Binding of minibinder variants to a bacterial thioesterase

The target is a bacterial thioesterase, or possibly one domain of it, with this sequence: MSKLEEDYPIILIQDVVWGDMDAFQHVNNTVYFRYFEDARWKFFNRSGVNAYKEKHNIGPILAATKCDFRLPLAFPDRIHIGARYTVPSPKKINMEYAVYSEKLDAIAAEGEGLLVYYDYGQGQSCDVPHEILSRMEDV

The site consists of an exposed strand edge, a neighbouring helix and nearby residues. The starting design is an 89-residue minibinder with this sequence: NRLARIAAIFLREKGYDVEESDIEILNFEETDDQTILEVTVNFEGKEYYARQVITRENGIETSRVEIKAFGFDSAAIDVLYDAQNEVMQ

This is the structural model for those sequences.
């Protein structure tokens, strides 16, 4: 059971990889954005975002990301990466993330990712499809 | 700008096609308690904005990184983060 379970519908659990550490013996800060990306892809698969993009050529594009680094992570550790969302406007999805460290028993980092829905066939932004909004609520 | 040149050299050594004129240092502030760096980088036809704030308090260091562009992935984040870190060294 993850401490993130009550606040985050998507949780990815994984071990810290030794090769992700830098010369200071902590996980390189750029790796945290990969943690967010992996959790987001899990959310996209469960909510049908990826399948919808394959079928209709309509999907989200990452427009902004941020990370607050609170505590450094280091091997060995097992981390929980939580992802959740809000819909700040008809064309946008905001992802929110947290990274929990089992070794530290604490949230090591928090992040966000702003997504803009895009119609690749027409080359312009578009509203999030109603089907996708409905499915995201069921995740 | 000397900092933009340093970043461009570093990025080119990593194989990225970025020149000094592609990098603009919008803000660089250092105090005992805080470092703030804001940059833009033009890379592969896109302009990226990045802001990093490092806060130091009672021997504890935390940071915040924000990146904005239209359509990017983790590889683009690596480029921007590496450039920022080189500038701040």
């Amino acid at each position: 059971m993850s401490k993130l379970e009550e606040d985050y519908p998507i949780i990815l659990i994984q071990d810290v990889v030794w090769g992700d550490m830098d010369a200071f013996q902590h996980v390189n800060n750029t790796v945290y954005f990969r943690y967010f990306e992996d959790a987001r892809w899990k959310f996209f698969n469960r909510s049908g975002v990826n399948a919808y993009k394959e079928k209709h050529n309509i999907g989200p594009i990452l427009a902004a990301t941020k990370c607050d680094f609170r505590l450094p992570l280091a091997f060995p550790d097992r981390i929980h990466i939580g992802a959740r969302y809000t819909v700040p406007s008809p064309k946008k999805i905001n992802m929110e993330y947290a990274v929990y460290s089992e070794k530290l028993d604490a949230i090591a980092a928090e992040g966000e990712g702003l997504l803009v829905y895009y119609d690749y066939g027409q080359g312009q932004s578009c509203d999030v499809p109603h089907e996708i909004l409905s499915r995201m609520e069921d995740v | 700008n000397r900092l933009a040149r340093i970043a461009a050299i570093f990025l080119r050594e990593k194989g990225y096609d970025v020149e000094e004129s592609d990098i603009e240092i919008l803000n660089f502030e250092e105090t005992d308690d805080q470092t703030i760096l804001e940059v833009t980088v033009n890379f592969e036809g896109k302009e990226y904005y990045a802001r990093q704030v490092i806060t130091r308090e009672n021997g504890i260091e935390t940071s915040r990184v924000e990146i904005k562009a239209f359509g990017f992935d983790s590889a683009a984040i690596d480029v921007l983060y590496d450039a920022q870190n080189e500038v701040m060294q």

In the starting model, the binder's fourth strand and the following loop (residues 62 to 72) run along target residues I61 to R70, joined to them by backbone hydrogen bonds. The binder's second helix meets the target helix at N29, T30, F33 and E37. All structures and changes in binding described here come from computation, not from measurement. Each variant is made from and compared with the incumbent, the best design up to that point.

(1) The replacement K68L, in the binder's fourth strand, is expected to reduce affinity greatly. The lysine rests against target A64, whereas the leucine variant cannot be placed on the target with confidence. Leucine would ordinarily suit an alanine neighbour, so this contact does not explain the loss.

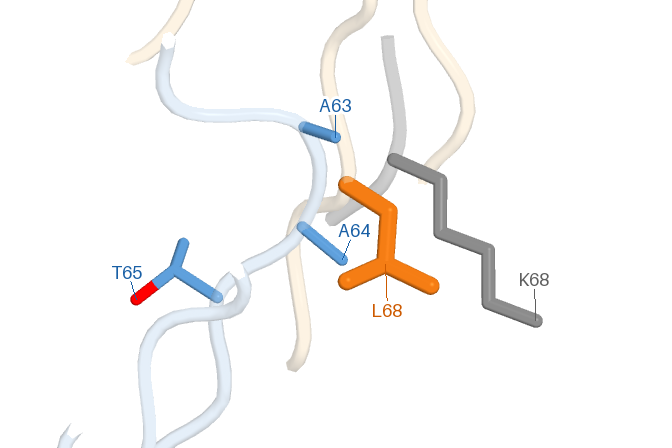
Binder K68L overlaid on the earlier pose near target A63, A64 and T65, with the old side chain in gray, the new one in orange and target residues in blue. Throughout, dashed lines are the polar contacts of just the one model drawn; the text counts only contacts that most of the models share.

(2) With V65T, in the same strand, the design is predicted to bind more tightly. Threonine is branched like valine but more polar. It keeps the backbone hydrogen bond to target C67 and the packing against target F33, while giving up target F69. In the binder's helix, I77 gains contact with target T30 and Y81 with target F33, so the benefit may come from a better-seated helix. This variant becomes the incumbent.

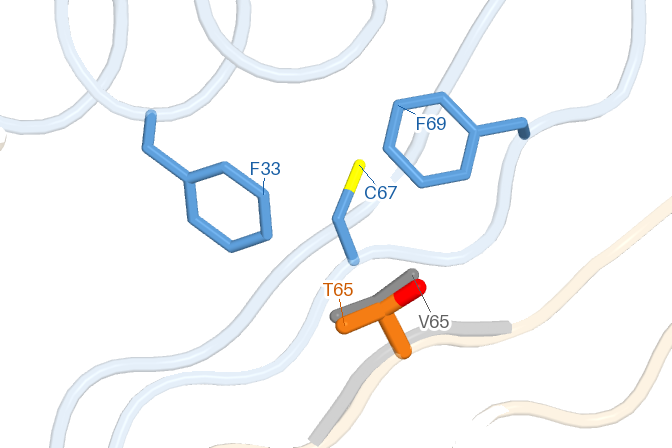
Binder V65T with target F33, C67 and F69.

(3) Y81M, in the binder's second helix, comes out far behind in the prediction. The tyrosine covers target N29, T30 and F33, and with methionine no reliable binding arrangement emerges. In these surroundings, a slender, flexible side chain may be a poor substitute for the broad ring.

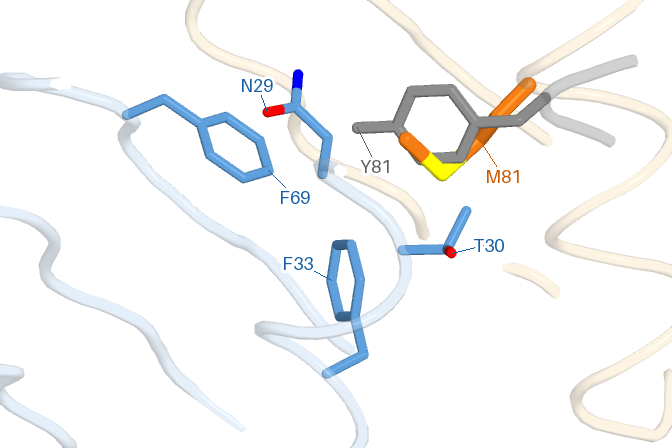
Binder Y81M overlaid on the earlier pose, with target N29, T30, F33 and F69.

(4) The variant carrying I77W, one helical turn earlier, is expected to be a much weaker binder. Isoleucine fits against target T30 and F33, while tryptophan leaves the binder's position uncertain. Its double ring is probably too large for the space between the helices.

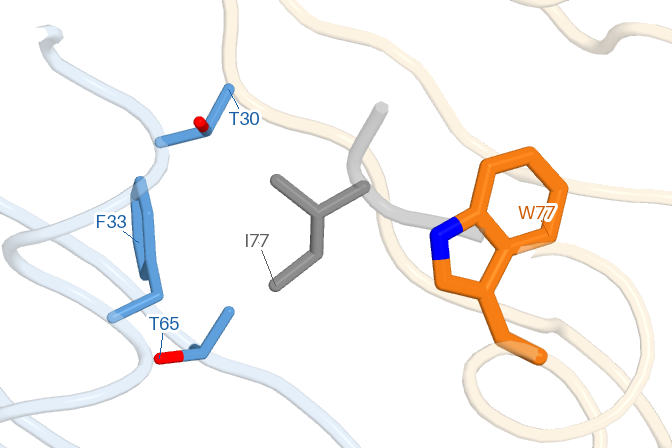
Binder I77W overlaid on the earlier pose, with target T30, F33 and T65.

(5) I67L, in the binder's fourth strand, is far inferior by the score. The isoleucine lies against target T65 and shares a backbone hydrogen bond with it, but the leucine variant yields no dependable complex. Moving the branch point outward alters the side chain's shape and lowers its preference for strands, which may be hard to accommodate among the present neighbours.

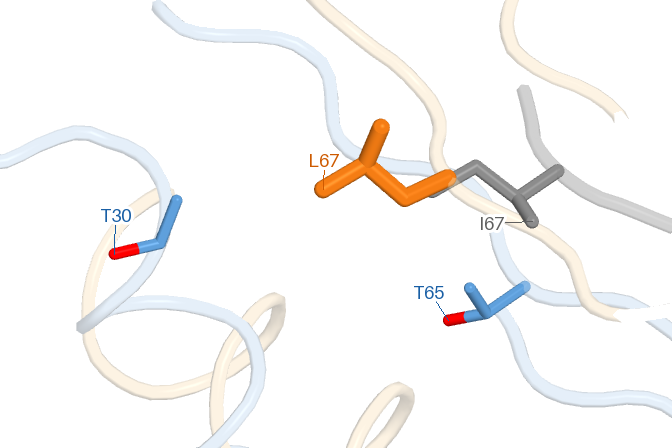
Binder I67L overlaid on the earlier pose, with target T30 and T65.

(6) F72L, in the loop after that strand, is predicted to make the design bind much more weakly. The phenylalanine spreads across target L62, A63, A64 and T65, and with leucine the model finds no convincing placement. The smaller side chain plausibly cannot cover this alanine-rich surface as a flat ring does.

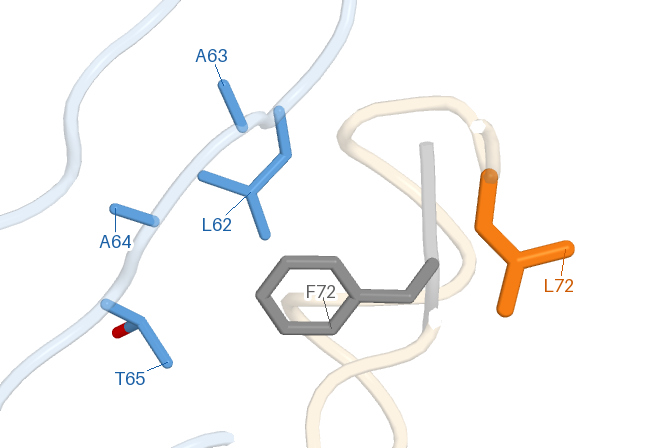
Binder F72L overlaid on the earlier pose, with target L62, A63, A64 and T65.

(7) D78L, in the binder's second helix, is expected to reduce affinity. The incumbent's aspartate only grazes target T30. Leucine makes fuller contact there, but binder Y81 loses its contact with target F33. The added nonpolar packing therefore seems to come at the expense of a more useful aromatic contact.

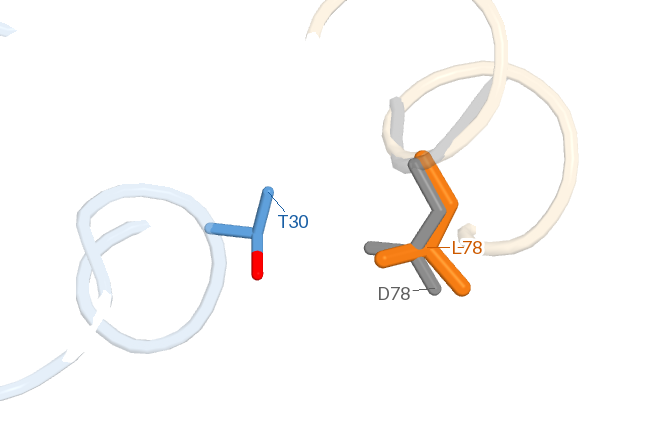
Binder D78L beside target T30.

(8) A69G, just past the end of the binder's fourth strand, comes out ahead in the prediction. Both residues form a backbone hydrogen bond with target A63, so the contacts do not account for the gain. Glycine may let the chain turn out of the strand with less strain. The new incumbent carries V65T and A69G.

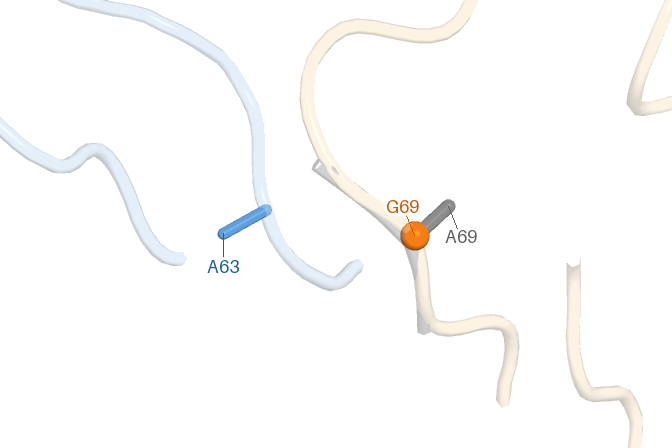
Binder A69G beside target A63.

(9) T65V, which restores the binder's original strand residue, is expected to reduce affinity sharply. Valine keeps the contacts with target F33 and C67 and regains target F69. Binder Y81 gains a hydrogen bond to target N29 but parts from target F33, and binder R64 is no longer close to the like-charged target K66. Since the other changes look favorable, the separation of the two aromatic rings is the likeliest cost, as in variant 7.

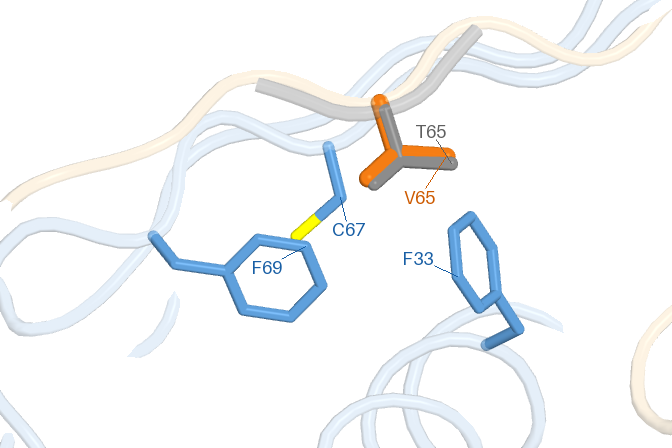
Binder T65V with target F33, C67 and F69.

(10) With R64L, in the fourth strand, the binder is predicted to bind about as tightly as before. Arginine forms a salt bridge with target D68 but also lies near the positive target K66. Leucine still touches target D68 and removes both the attraction and the repulsion, which may roughly cancel. The incumbent keeps its arginine.

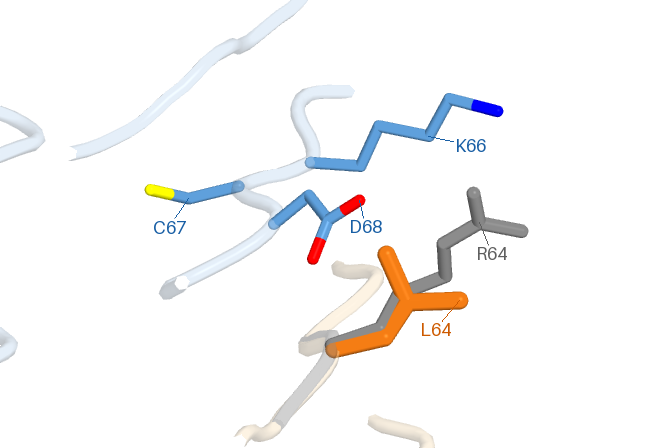
Binder R64L with target K66, C67 and D68.

(11) F70S, in the loop after the fourth strand, is expected to give a far weaker binder. Phenylalanine nestles against target I61 and Y118, whereas serine merely brushes target I61 and L62. A small polar group apparently leaves this hydrophobic patch without a partner.

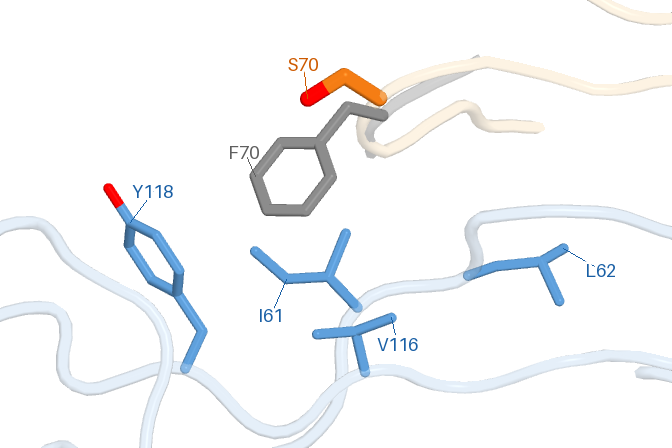
Binder F70S with target I61, L62, V116 and Y118.

(12) The variant combining R64H in the binder's strand with G69Y and F70V in its loop is greatly inferior by the score. In the incumbent, these positions supply the salt bridge to target D68, the backbone bond to target A63 and the packing against target I61 and Y118. The variant has no trustworthy bound structure. Crowding at binder position 69 and loss of the ring at 70 are both plausible causes, but the effects cannot be separated.

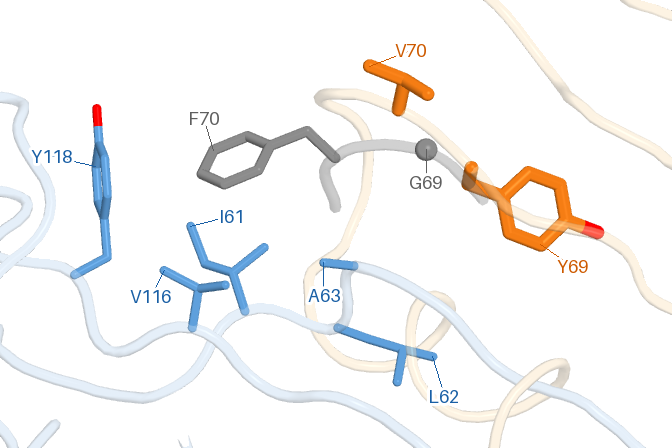
Binder F70V and G69Y overlaid on the earlier pose, with target I61, L62, A63, V116 and Y118.

(13) G69I in the binder's loop, together with D78L and Y81M in its helix, comes out far behind in the prediction. The original residues bond to the backbone of target A63 and meet target N29, T30 and F33, while the variant's placement is too uncertain to assign contacts. Both helix replacements are unfavorable singly on an earlier incumbent, and isoleucine may restrict the loop, but no one change can be held responsible.

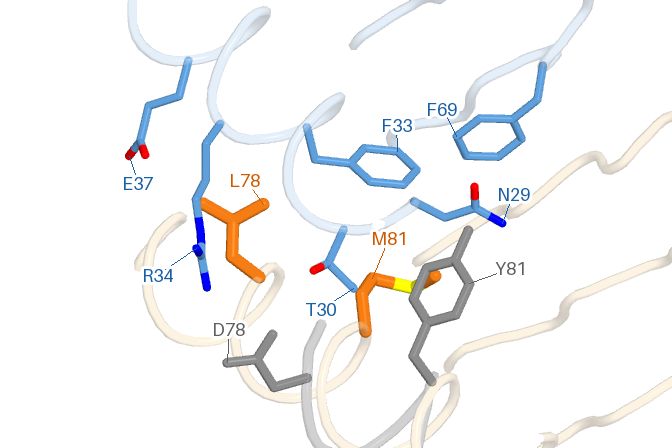
Binder Y81M and D78L with target N29, T30, F33, R34, E37 and F69.

(14) T65V and I67L in the binder's strand, together with Y81M in its helix, are expected to enhance affinity. Valine adds contact with target F69, leucine reaches target F33 as well as target T65, and both keep their backbone hydrogen bonds. Methionine covers target N29, T30 and F33 as tyrosine does. Elsewhere, binder N85 gains a hydrogen bond to target N29, binder F72 trades its packing against target A64 and T65 for a backbone bond to target L62, and binder I77 leaves target T30.

Each replacement alone is strongly unfavorable in the prediction (variants 3, 5 and 9), although the first two of those variants lack A69G. All three new side chains touch target F33, which suggests that they fit around it as a group, each shape depending on the others. This variant becomes the incumbent.

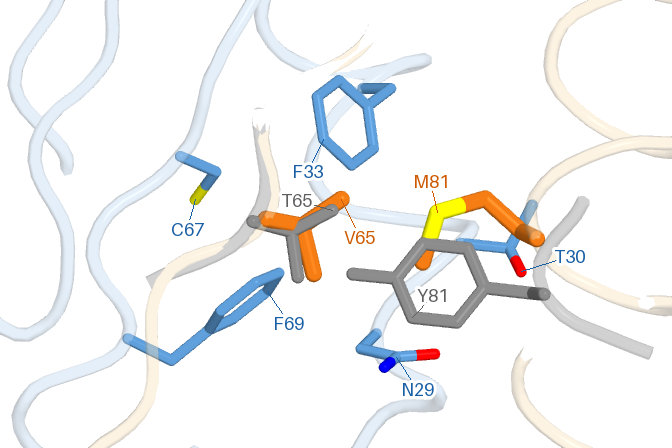
Binder T65V and Y81M with target N29, T30, F33, C67 and F69.

(15) D33E, in a binder loop earlier in the chain, is expected to leave affinity essentially unchanged. Neither residue makes lasting contact with the target, and the negative charge is preserved, so little effect is unsurprising. The replacement is not carried forward.

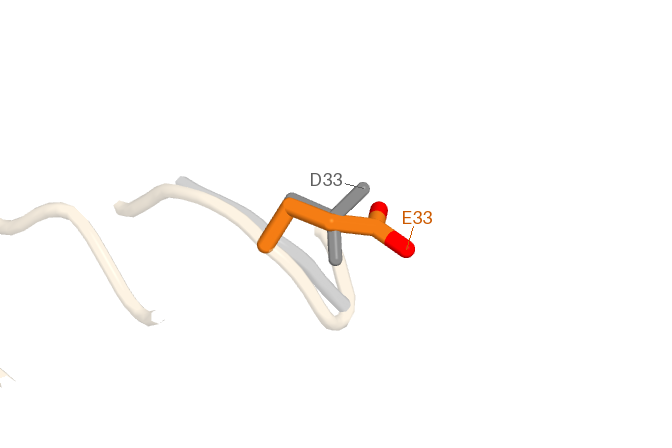
Binder D33E, with no target residue close enough to be drawn.

(16) With S63Y, in the binder's fourth strand, the design is predicted to bind more weakly. Tyrosine keeps serine's backbone hydrogen bond to target F69 and adds packing against target N29 and F69. These contacts do not explain the decline, though the large ring may be awkward to accommodate.

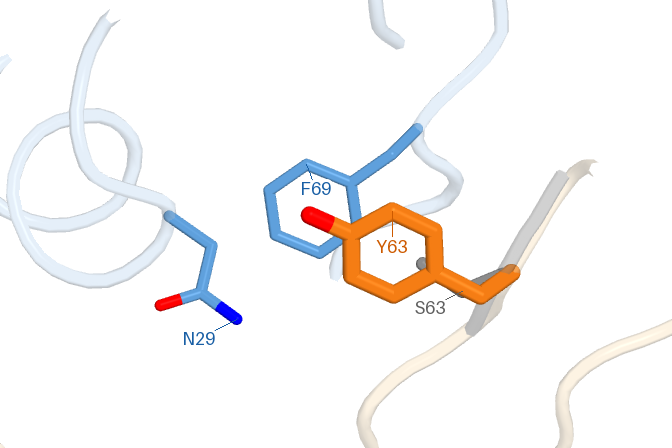
Binder S63Y with target N29 and F69.

The best design overall is variant 14, which differs from the start by I67L, A69G and Y81M, with valine restored at binder position 65. It is expected to be a much stronger binder than the starting design, and its interface is modelled with confidence. Its sequence is: NRLARIAAIFLREKGYDVEESDIEILNFEETDDQTILEVTVNFEGKEYYARQVITRENGIETSRVELKGFGFDSAAIDVLMDAQNEVMQ

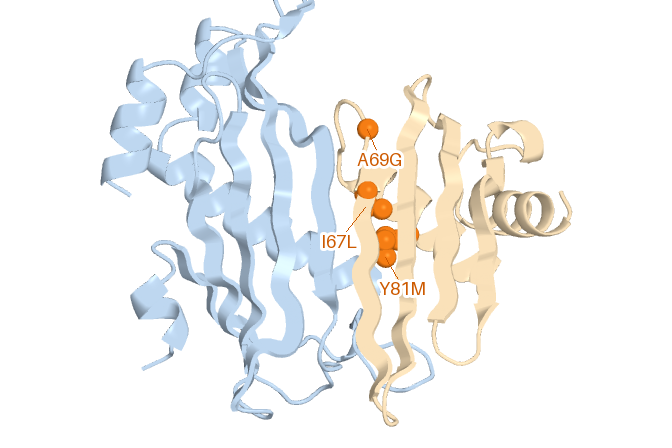
The whole final complex, with the target in pale blue, the binder in pale orange and the side chains that differ from the start as orange spheres.

Against this target, the predictions favor a binder that pairs with the exposed strand edge, with backbone hydrogen bonds from binder positions 63, 65, 67 and 69 to target F69, C67, T65 and A63, respectively, and from binder 71 and 72 to target L62. In the binder's loop, they favor glycine at 69 and phenylalanine at both 70 and 72, one ring covering target I61 and Y118 and the other target L62 and A63. Around target F33, they favor a matched set of medium-sized nonpolar side chains, binder V65, L67, I77 and M81, bordered by a hydrogen bond from binder N85 to target N29. Binder positions 65, 67 and 81 are best judged together, since single replacements are a poor guide to the combination.

The predictions disfavor smaller side chains in place of the binder's loop rings, bulky aromatics at its positions 63 and 77, and leucine in place of its K68 or D78. The salt bridge from binder R64 appears dispensable, and added contact does not by itself improve predicted affinity.